# Reading a nanobody interface on a DUF6247 family protein

A lone tryptophan stands out among the aliphatic and charged side chains of a helical site on the target, a DUF6247 family protein from an unclassified Streptomyces. The binder is a nanobody. Nothing here is measured: every structure and outcome is a computed prediction.

Target: MTAQYPEDDEPLIPLPPLTEASLRVAVNHLSLPNGVQFEGEMRTAWETAIQTSSLAPMHAFLRKWGVWVAINRYPARVARLHECERIFAESEERAARRAATAEIGAMLRQVEREIKNYVDVADPQA

Starting nanobody: DVQLQESGGGLVQAGGSLRLSCAASGSGLIFITRGWWRQAPGKEREFVARIEYDESAELADSVKGRFTISIDSAENTLALQMNRLKPEDTAVYYCFAESFNDYWGQGTQVTVSS

Predicted starting complex, target first:
């Protein structure tokens, strides 16, 4: 069998809903060290939300970790991200650095579309 | 780790212009949000401008129409173009970047004389 690029066909997990509980499960499945970071940031977002009487810190927290999961559920995305960062840090050619940052941007835009499409078709009340 | 380095601050007459830059280096260079905050003496740090990765931008009401935020993808730098500067814009300006961690620069002084 000839391997396909994993980002096209085979994520490690499905994209979870952007809820604290579902994201916690996904983050812990993908990376236990990042699960620890997730918990600390959740506490901070919650404390900030209470102090400011605003849900904005929680929405920002959920969006950030949604993006993290959308990238990290594809090992090829993670590998490509690291390669682009290496190219940007090491290349002496401006065109190569520009191409690397453009590819990172394209990946982030793709991830944002995946999250938006999921929200648009999923039951917002669930 | 990401390191953020601001530049472009200085002293300028009211009505003048400055361009601040913020260069990012290190690992972890996927940025969800980048922006500028400022702190005047004796005041709390306040939001100035932010730009999302899709280049949608938000500016504080006090700077709308005078400031522009932008990204230079080739150099991976964030810029703040500040026009029609007022003495009230005097502050230390901090670059901010949100990746999977939050990063702040050390700040650059902007002083606007009347």
């Amino acid at each position: 069998m000839t391997a396909q690029y994993p980002e096209d066909d085979e994520p490690l997990i499905p994209l979870p809903p952007l809820t604290e509980a579902s994201l916690r499960v996904a983050v812990n499945h993908l990376s236990l060290p990042n699960g620890v970071q997730f918990e600390g940031e959740m506490r901070t977002a919650w404390e900030t939300a209470i102090q400011t009487s605003s849900l904005a810190p929680m929405h920002a927290f959920l969006r950030k970790w949604g993006v993290w999961v959308a990238i990290n559920r594809y090992p090829a995305r993670v590998a490509r991200l690291h390669e682009c960062e290496r190219i940007f840090a090491e290349s002496e050619e401006r065109a190569a650095r520009r191409a690397a940052t453009a590819e990172i941007g394209a990946m982030l835009r793709q991830v944002e579309r995946e999250i938006k499409n999921y929200v648009d078709v999923a039951d917002p009340q669930a | 780790d990401v390191q953020l380095q601001e530049s472009g601050g200085g002293l300028v007459q009211a009505g003048g212009s400055l361009r601040l830059s913020c260069a990012a280096s290190g690992s972890g260079l996927i940025f969800i949000t980048r922006g500028w905050w400022r702190q005047a003496p004796g005041k709390e740090r306040e939001f100035v401008a932010r730009i999302e990765y899709d280049e949608s931008a938000e500016l504080a009401d006090s700077v709308k129409g005078r400031f522009t935020i932008s990204i230079d993808s080739a150099e991976n730098t964030l810029a703040l173009q500040m026009n029609r500067l007022k003495p009230e814009d005097t502050a230390v300006y901090y670059c901010f970047a949100e990746s999977f961690n939050d990063y702040w620069g050390q700040g650059t002084q902007v002083t606007v004389s009347s």

Numbering runs sequentially along each chain rather than following an antibody scheme. Each design is compared with the parent sequence, the best so far, and its changes carry forward only if it becomes the new parent.

## Design 1: I32E and T33D

Should I32E with T33D be avoided?

Prediction: Yes, binding drops. In CDR1, Ile32 rests against target Lys64 and Val67, while Thr33 grazes target Arg63. The acidic pair yields no reliable pose. Despite the positive charges nearby, losing a nonpolar contact may cost more than the acids offer.

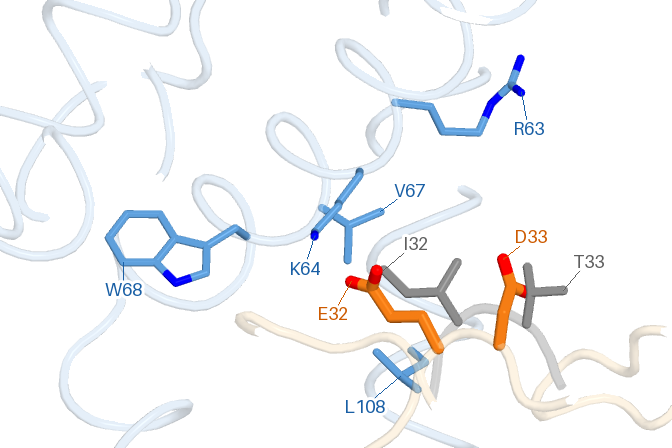
I32E and T33D near target Arg63, Lys64 and Val67, with old side chains gray, new ones orange and target residues blue. Here and below, any dashes link polar atoms that lie close in one sampled model; the text follows the consensus of the predictions, so the two can differ.

## Design 2: E98W and S99D

Say whether E98W with S99D raises binding.

Prediction: It doesn't; it lowers it. In CDR3, Glu98 and Ser99 only brush target Lys64, with Glu98 also near target Arg63. The variant has no dependable placement, and such light contacts do not explain why.

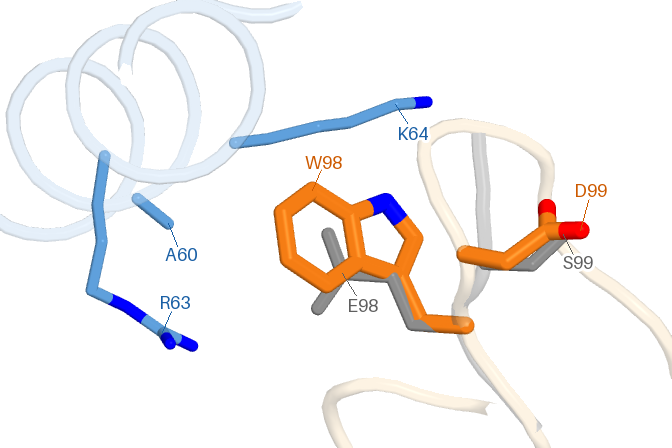
E98W and S99D overlaid on the parent pose, near target Ala60, Arg63 and Lys64.

## Design 3: L29I, I30F, Y53F and F100Y

Is the effect of L29I, I30F, Y53F and F100Y on affinity positive, negative, or null?

Prediction: Positive. In CDR1, residue 29 loses its hold on target Glu85, while residue 30 trades target Leu81 and Leu108 for Phe88 and Thr101, keeping Ile104. In CDR2, residue 53 keeps target Gly105 and exchanges Leu108 for Ala102, Ala106 and Arg109. In CDR3, residue 100 leaves target Gln37 and Trp68 for Val67, Ile71 and Leu108.

Better nonpolar packing is plausible, but no single change can be credited. All four enter the new parent sequence.

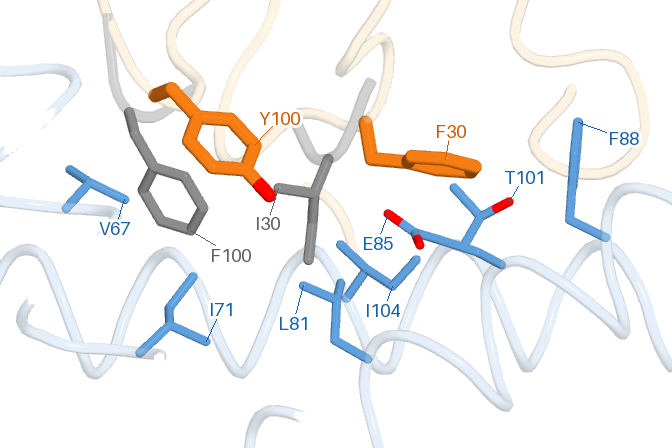
I30F and F100Y near target Val67, Ile71, Phe88 and Ile104, with the old binder overlaid on the new pose.

## Design 4: F53W and N101Y

Would F53W with N101Y disrupt binding to the target?

Prediction: Yes, severely. Phe53 lies against target Gly105 and its neighbours, and CDR3's Asn101 hydrogen-bonds to the backbone of target Ala60. The variant finds no convincing pose; either larger side chain might crowd its site.

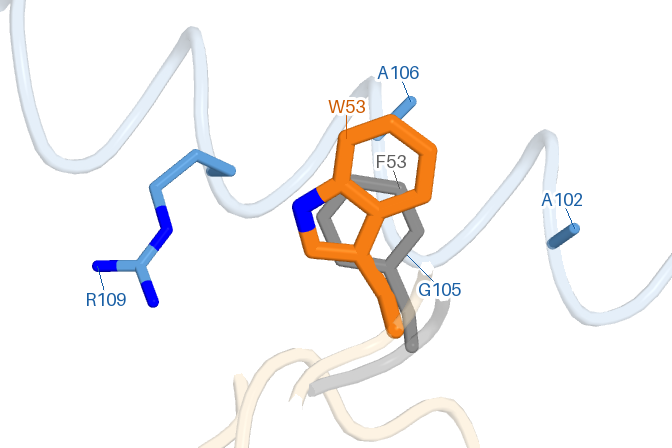
F53W overlaid on the parent pose, near target Ala102, Gly105, Ala106 and Arg109.

## Design 5: D54Y

Is D54Y something I'd regret ordering, binding-wise?

Prediction: No, it greatly improves binding. Asp54 in CDR2 has no lasting contact, whereas Tyr54 lies across target Thr101, Gly105 and Leu108. Glycine's lack of a side chain probably leaves room for the ring.

The pose also shifts. Binder Ile29 gains target Glu85, Phe88 and Ala100, while binder Phe30 leaves Phe88 and Thr101 and sits against Ile71, Leu81 and Leu108. This becomes the parent sequence.

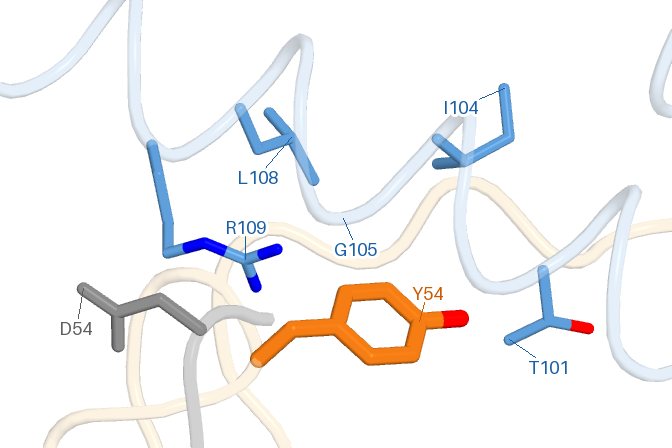
D54Y near target Thr101, Gly105 and Leu108, with the old binder overlaid on the new pose.

## Design 6: F30D

Summarise the binding consequence of F30D.

Prediction: Sharply reduced binding. Phe30 occupies the hydrophobic patch of target Ile71, Leu81 and Leu108. Aspartate gives no reliable pose, probably because a small, charged group is ill suited to that surface.

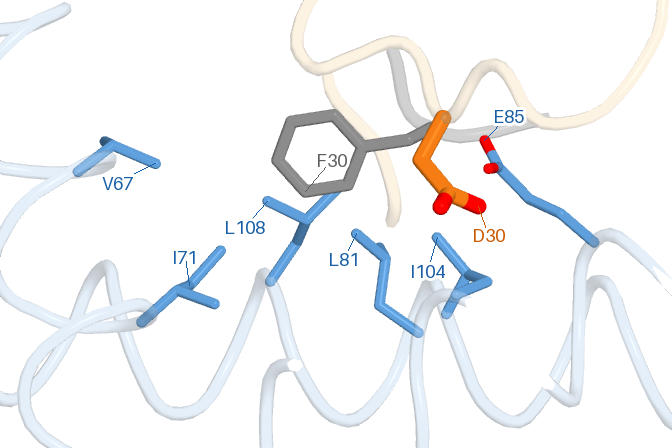
F30D overlaid on the parent pose, near target Ile71, Leu81, Glu85 and Leu108.

## Design 7: I32Y

Should I32Y be avoided?

Prediction: Yes, binding drops steeply. Ile32 touches target Val67, but Tyr32 keeps no stable contact. The pose shifts, and despite new contacts elsewhere, binder Ile29 loses target Glu85, Phe88 and Ala100. The ring may be too bulky here.

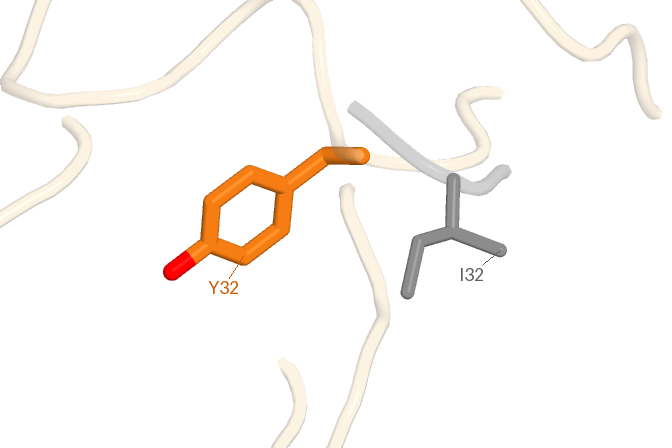
I32Y with the old binder overlaid on the new pose, and no target residue close enough to draw.

## Design 8: F30I and Y54D

Say whether F30I with Y54D raises binding.

Prediction: It doesn't; it lowers it greatly. Restoring these starting residues removes two rings that flank target Leu108, and no dependable pose remains. Design 5 suggests that losing Tyr54 contributes; isoleucine's share is unclear.

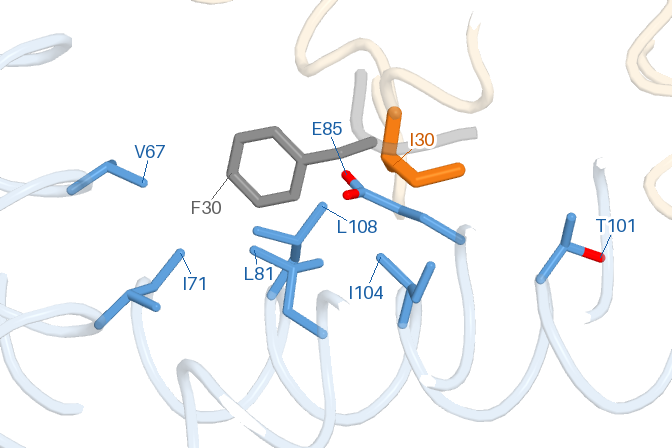
F30I near target Ile71, Leu81, Ile104 and Leu108.

## Design 9: F30M and F53K

Is the effect of F30M with F53K on affinity positive, negative, or null?

Prediction: Strongly negative. Phe30 leaves its hydrophobic patch, and Phe53, which now contacts target Arg63, Val67, Leu108 and Glu112, gives way to a charge. The binder cannot be placed with confidence. Flexible chains may replace rings poorly, though either change could be responsible.

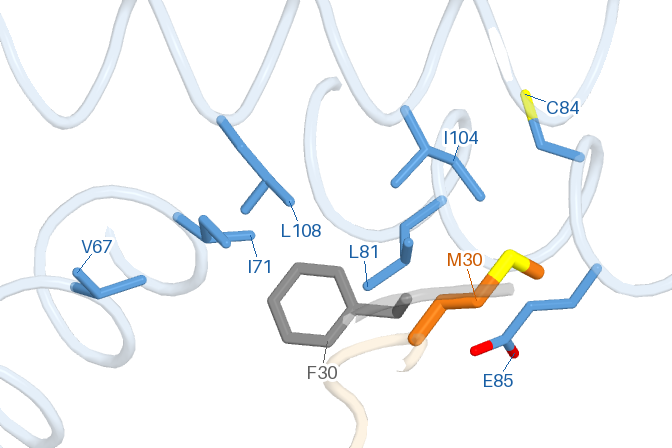
F30M near target Ile71, Leu81, Ile104 and Leu108.

## Design 10: T33S

Would T33S disrupt binding to the target?

Prediction: No, binding looks essentially undisturbed. Thr33 hydrogen-bonds to target Arg63 and Ser33 makes no persistent contact, so that bond seems dispensable. The parent sequence keeps threonine.

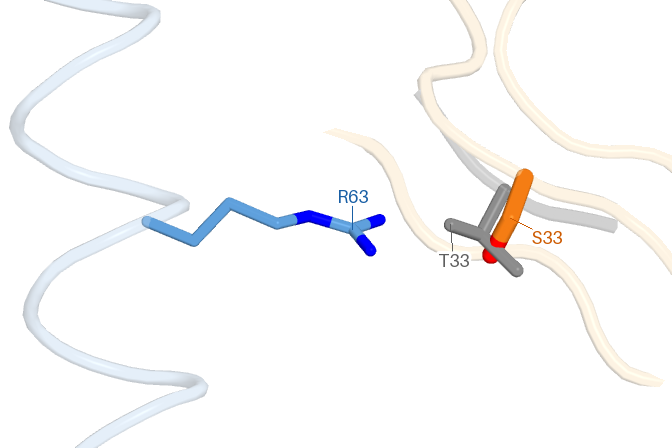
T33S beside target Arg63.

## Design 11: F30W

Is F30W something I'd regret ordering, binding-wise?

Prediction: Probably; binding gets much worse. Trp30 hydrogen-bonds to target Glu85 and touches Phe88 and Ile104, but abandons Ile71, Leu81 and Leu108. Binder Ile29 also loses target Ala100. The larger ring apparently does not fit the patch that phenylalanine fills.

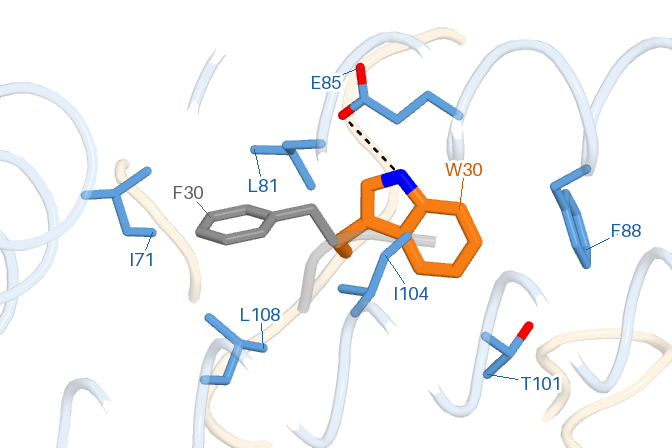
F30W near target Leu81, Glu85, Phe88 and Ile104.

## Design 12: I29L and F30K

Summarise the binding consequence of I29L with F30K.

Prediction: Greatly reduced binding. Ile29 nestles among target Cys84, Glu85, Phe88, Ala100 and Ile104, next to Phe30's patch. The variant lacks a credible pose. A charge at position 30 is a likely cause, as with aspartate, but leucine's different branching may also matter.

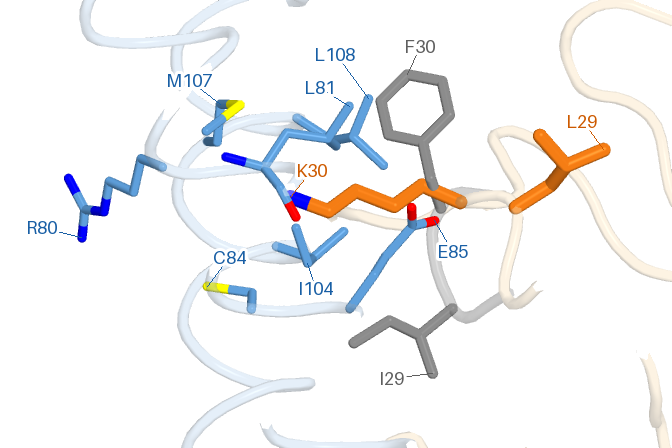
I29L and F30K overlaid on the parent pose, near target Leu81, Glu85, Ile104 and Leu108.

## Design 13: I29F and F31L

Should I29F with F31L be avoided?

Prediction: Yes, binding falls sharply. Ile29 is well enclosed, while CDR1's Phe31 only skims target Leu108. No reliable pose emerges. A ring may overfill the space at 29, or Phe31 may support the loop.

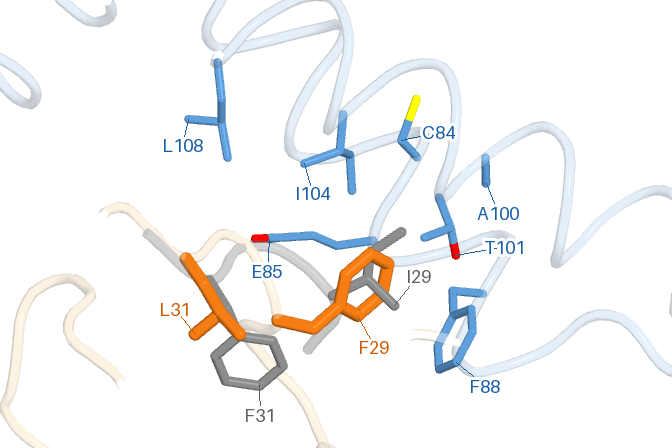
I29F and F31L near target Glu85, Phe88, Ile104 and Leu108.

## Design 14: S27L and G28K

Say whether S27L with G28K raises binding.

Prediction: It doesn't; it lowers it substantially. In CDR1, Ser27 sits against target Ala89 and Gly28 grazes target Glu85. The variant has no settled pose. Enlarging these small residues could crowd the helix or reshape the loop.

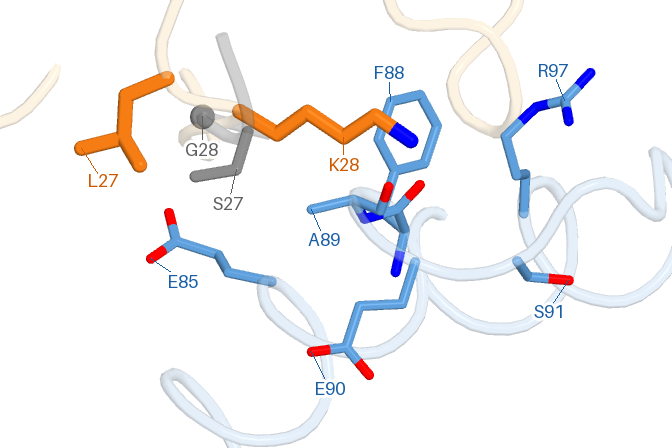
S27L and G28K overlaid on the parent pose, near target Glu85, Phe88 and Ala89.

## Design 15: G28K and Y100F

Is the effect of G28K with Y100F on affinity positive, negative, or null?

Prediction: Positive. Like glycine, Lys28 only grazes target Glu85. Phe100 retains tyrosine's contact with target Trp68 and backbone hydrogen bond to Lys64, and adds packing against Lys64 and Val67. Binder Phe30 gains a backbone hydrogen bond to target Glu85.

Neither change is isolated, but tolerance of Lys28 here points to S27L as the likelier problem in design 14. Both changes join the parent sequence.

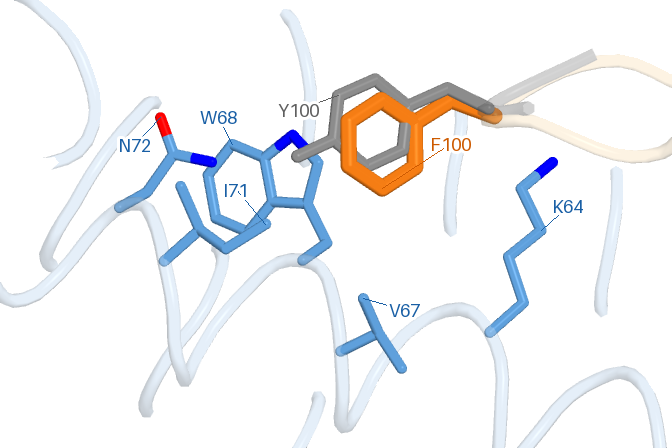
Y100F near target Lys64, Val67 and Trp68.

## Design 16: S56Y

Would S56Y disrupt binding to the target?

Prediction: No, it enhances binding. Ser56 in CDR2 hardly reaches target Glu112, whereas Tyr56 lies against it, probably extending the interface. Binder Phe100 also gains a backbone hydrogen bond to target Gln37. The change is kept.

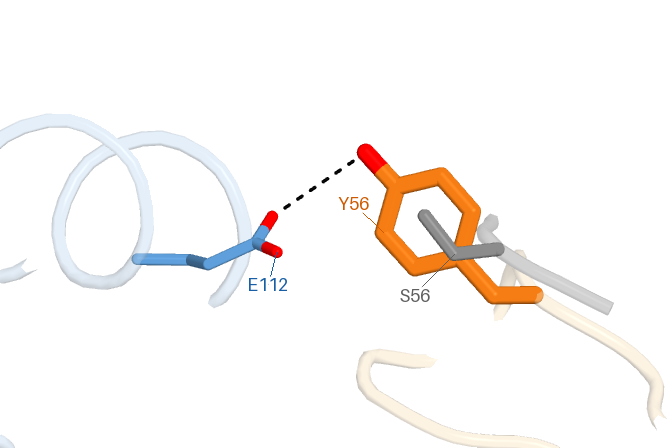
S56Y beside target Glu112.

## What this target wants

Design 16 is the best overall, with a confidently modelled interface and far better predicted binding than the start. It carries G28K, L29I, I30F, Y53F, D54Y and S56Y, with position 100 back at phenylalanine.

Final nanobody: DVQLQESGGGLVQAGGSLRLSCAASGSKIFFITRGWWRQAPGKEREFVARIEFYEYAELADSVKGRFTISIDSAENTLALQMNRLKPEDTAVYYCFAESFNDYWGQGTQVTVSS

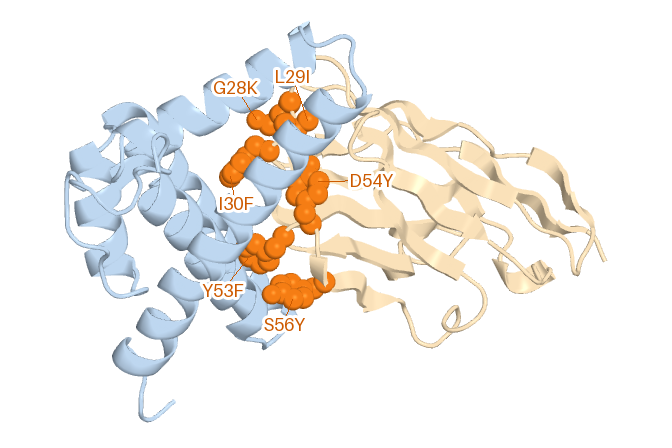
The final complex, with the target pale blue, the binder pale orange and side chains that differ from the start as orange spheres.

The predictions favor closely fitted nonpolar side chains in CDR1: Ile29 against target Phe88 and Ile104, Phe30 in the patch of target Ile71, Leu81 and Leu108, and Ile32 on target Val67. In CDR2 they favor rings, most clearly Tyr54 over target Gly105, along with Tyr56 on target Glu112. Binder Phe53 covers target Val67 and Leu108, and binder Phe100 meets target Trp68, though neither is tested alone.

Salt bridges, whose value is untested, accompany this packing. Binder Glu52 pairs with target Arg63, Glu55 with Arg109, and framework Asp72 and Glu75 with Arg94, the latter also reaching Arg97.

The predictions argue against aspartate or tryptophan at binder position 30, tyrosine at 32 and a return to aspartate at 54. Paired changes also counsel caution with leucine at 27, substitutes for Ile29, and other charges in place of the nonpolar contacts.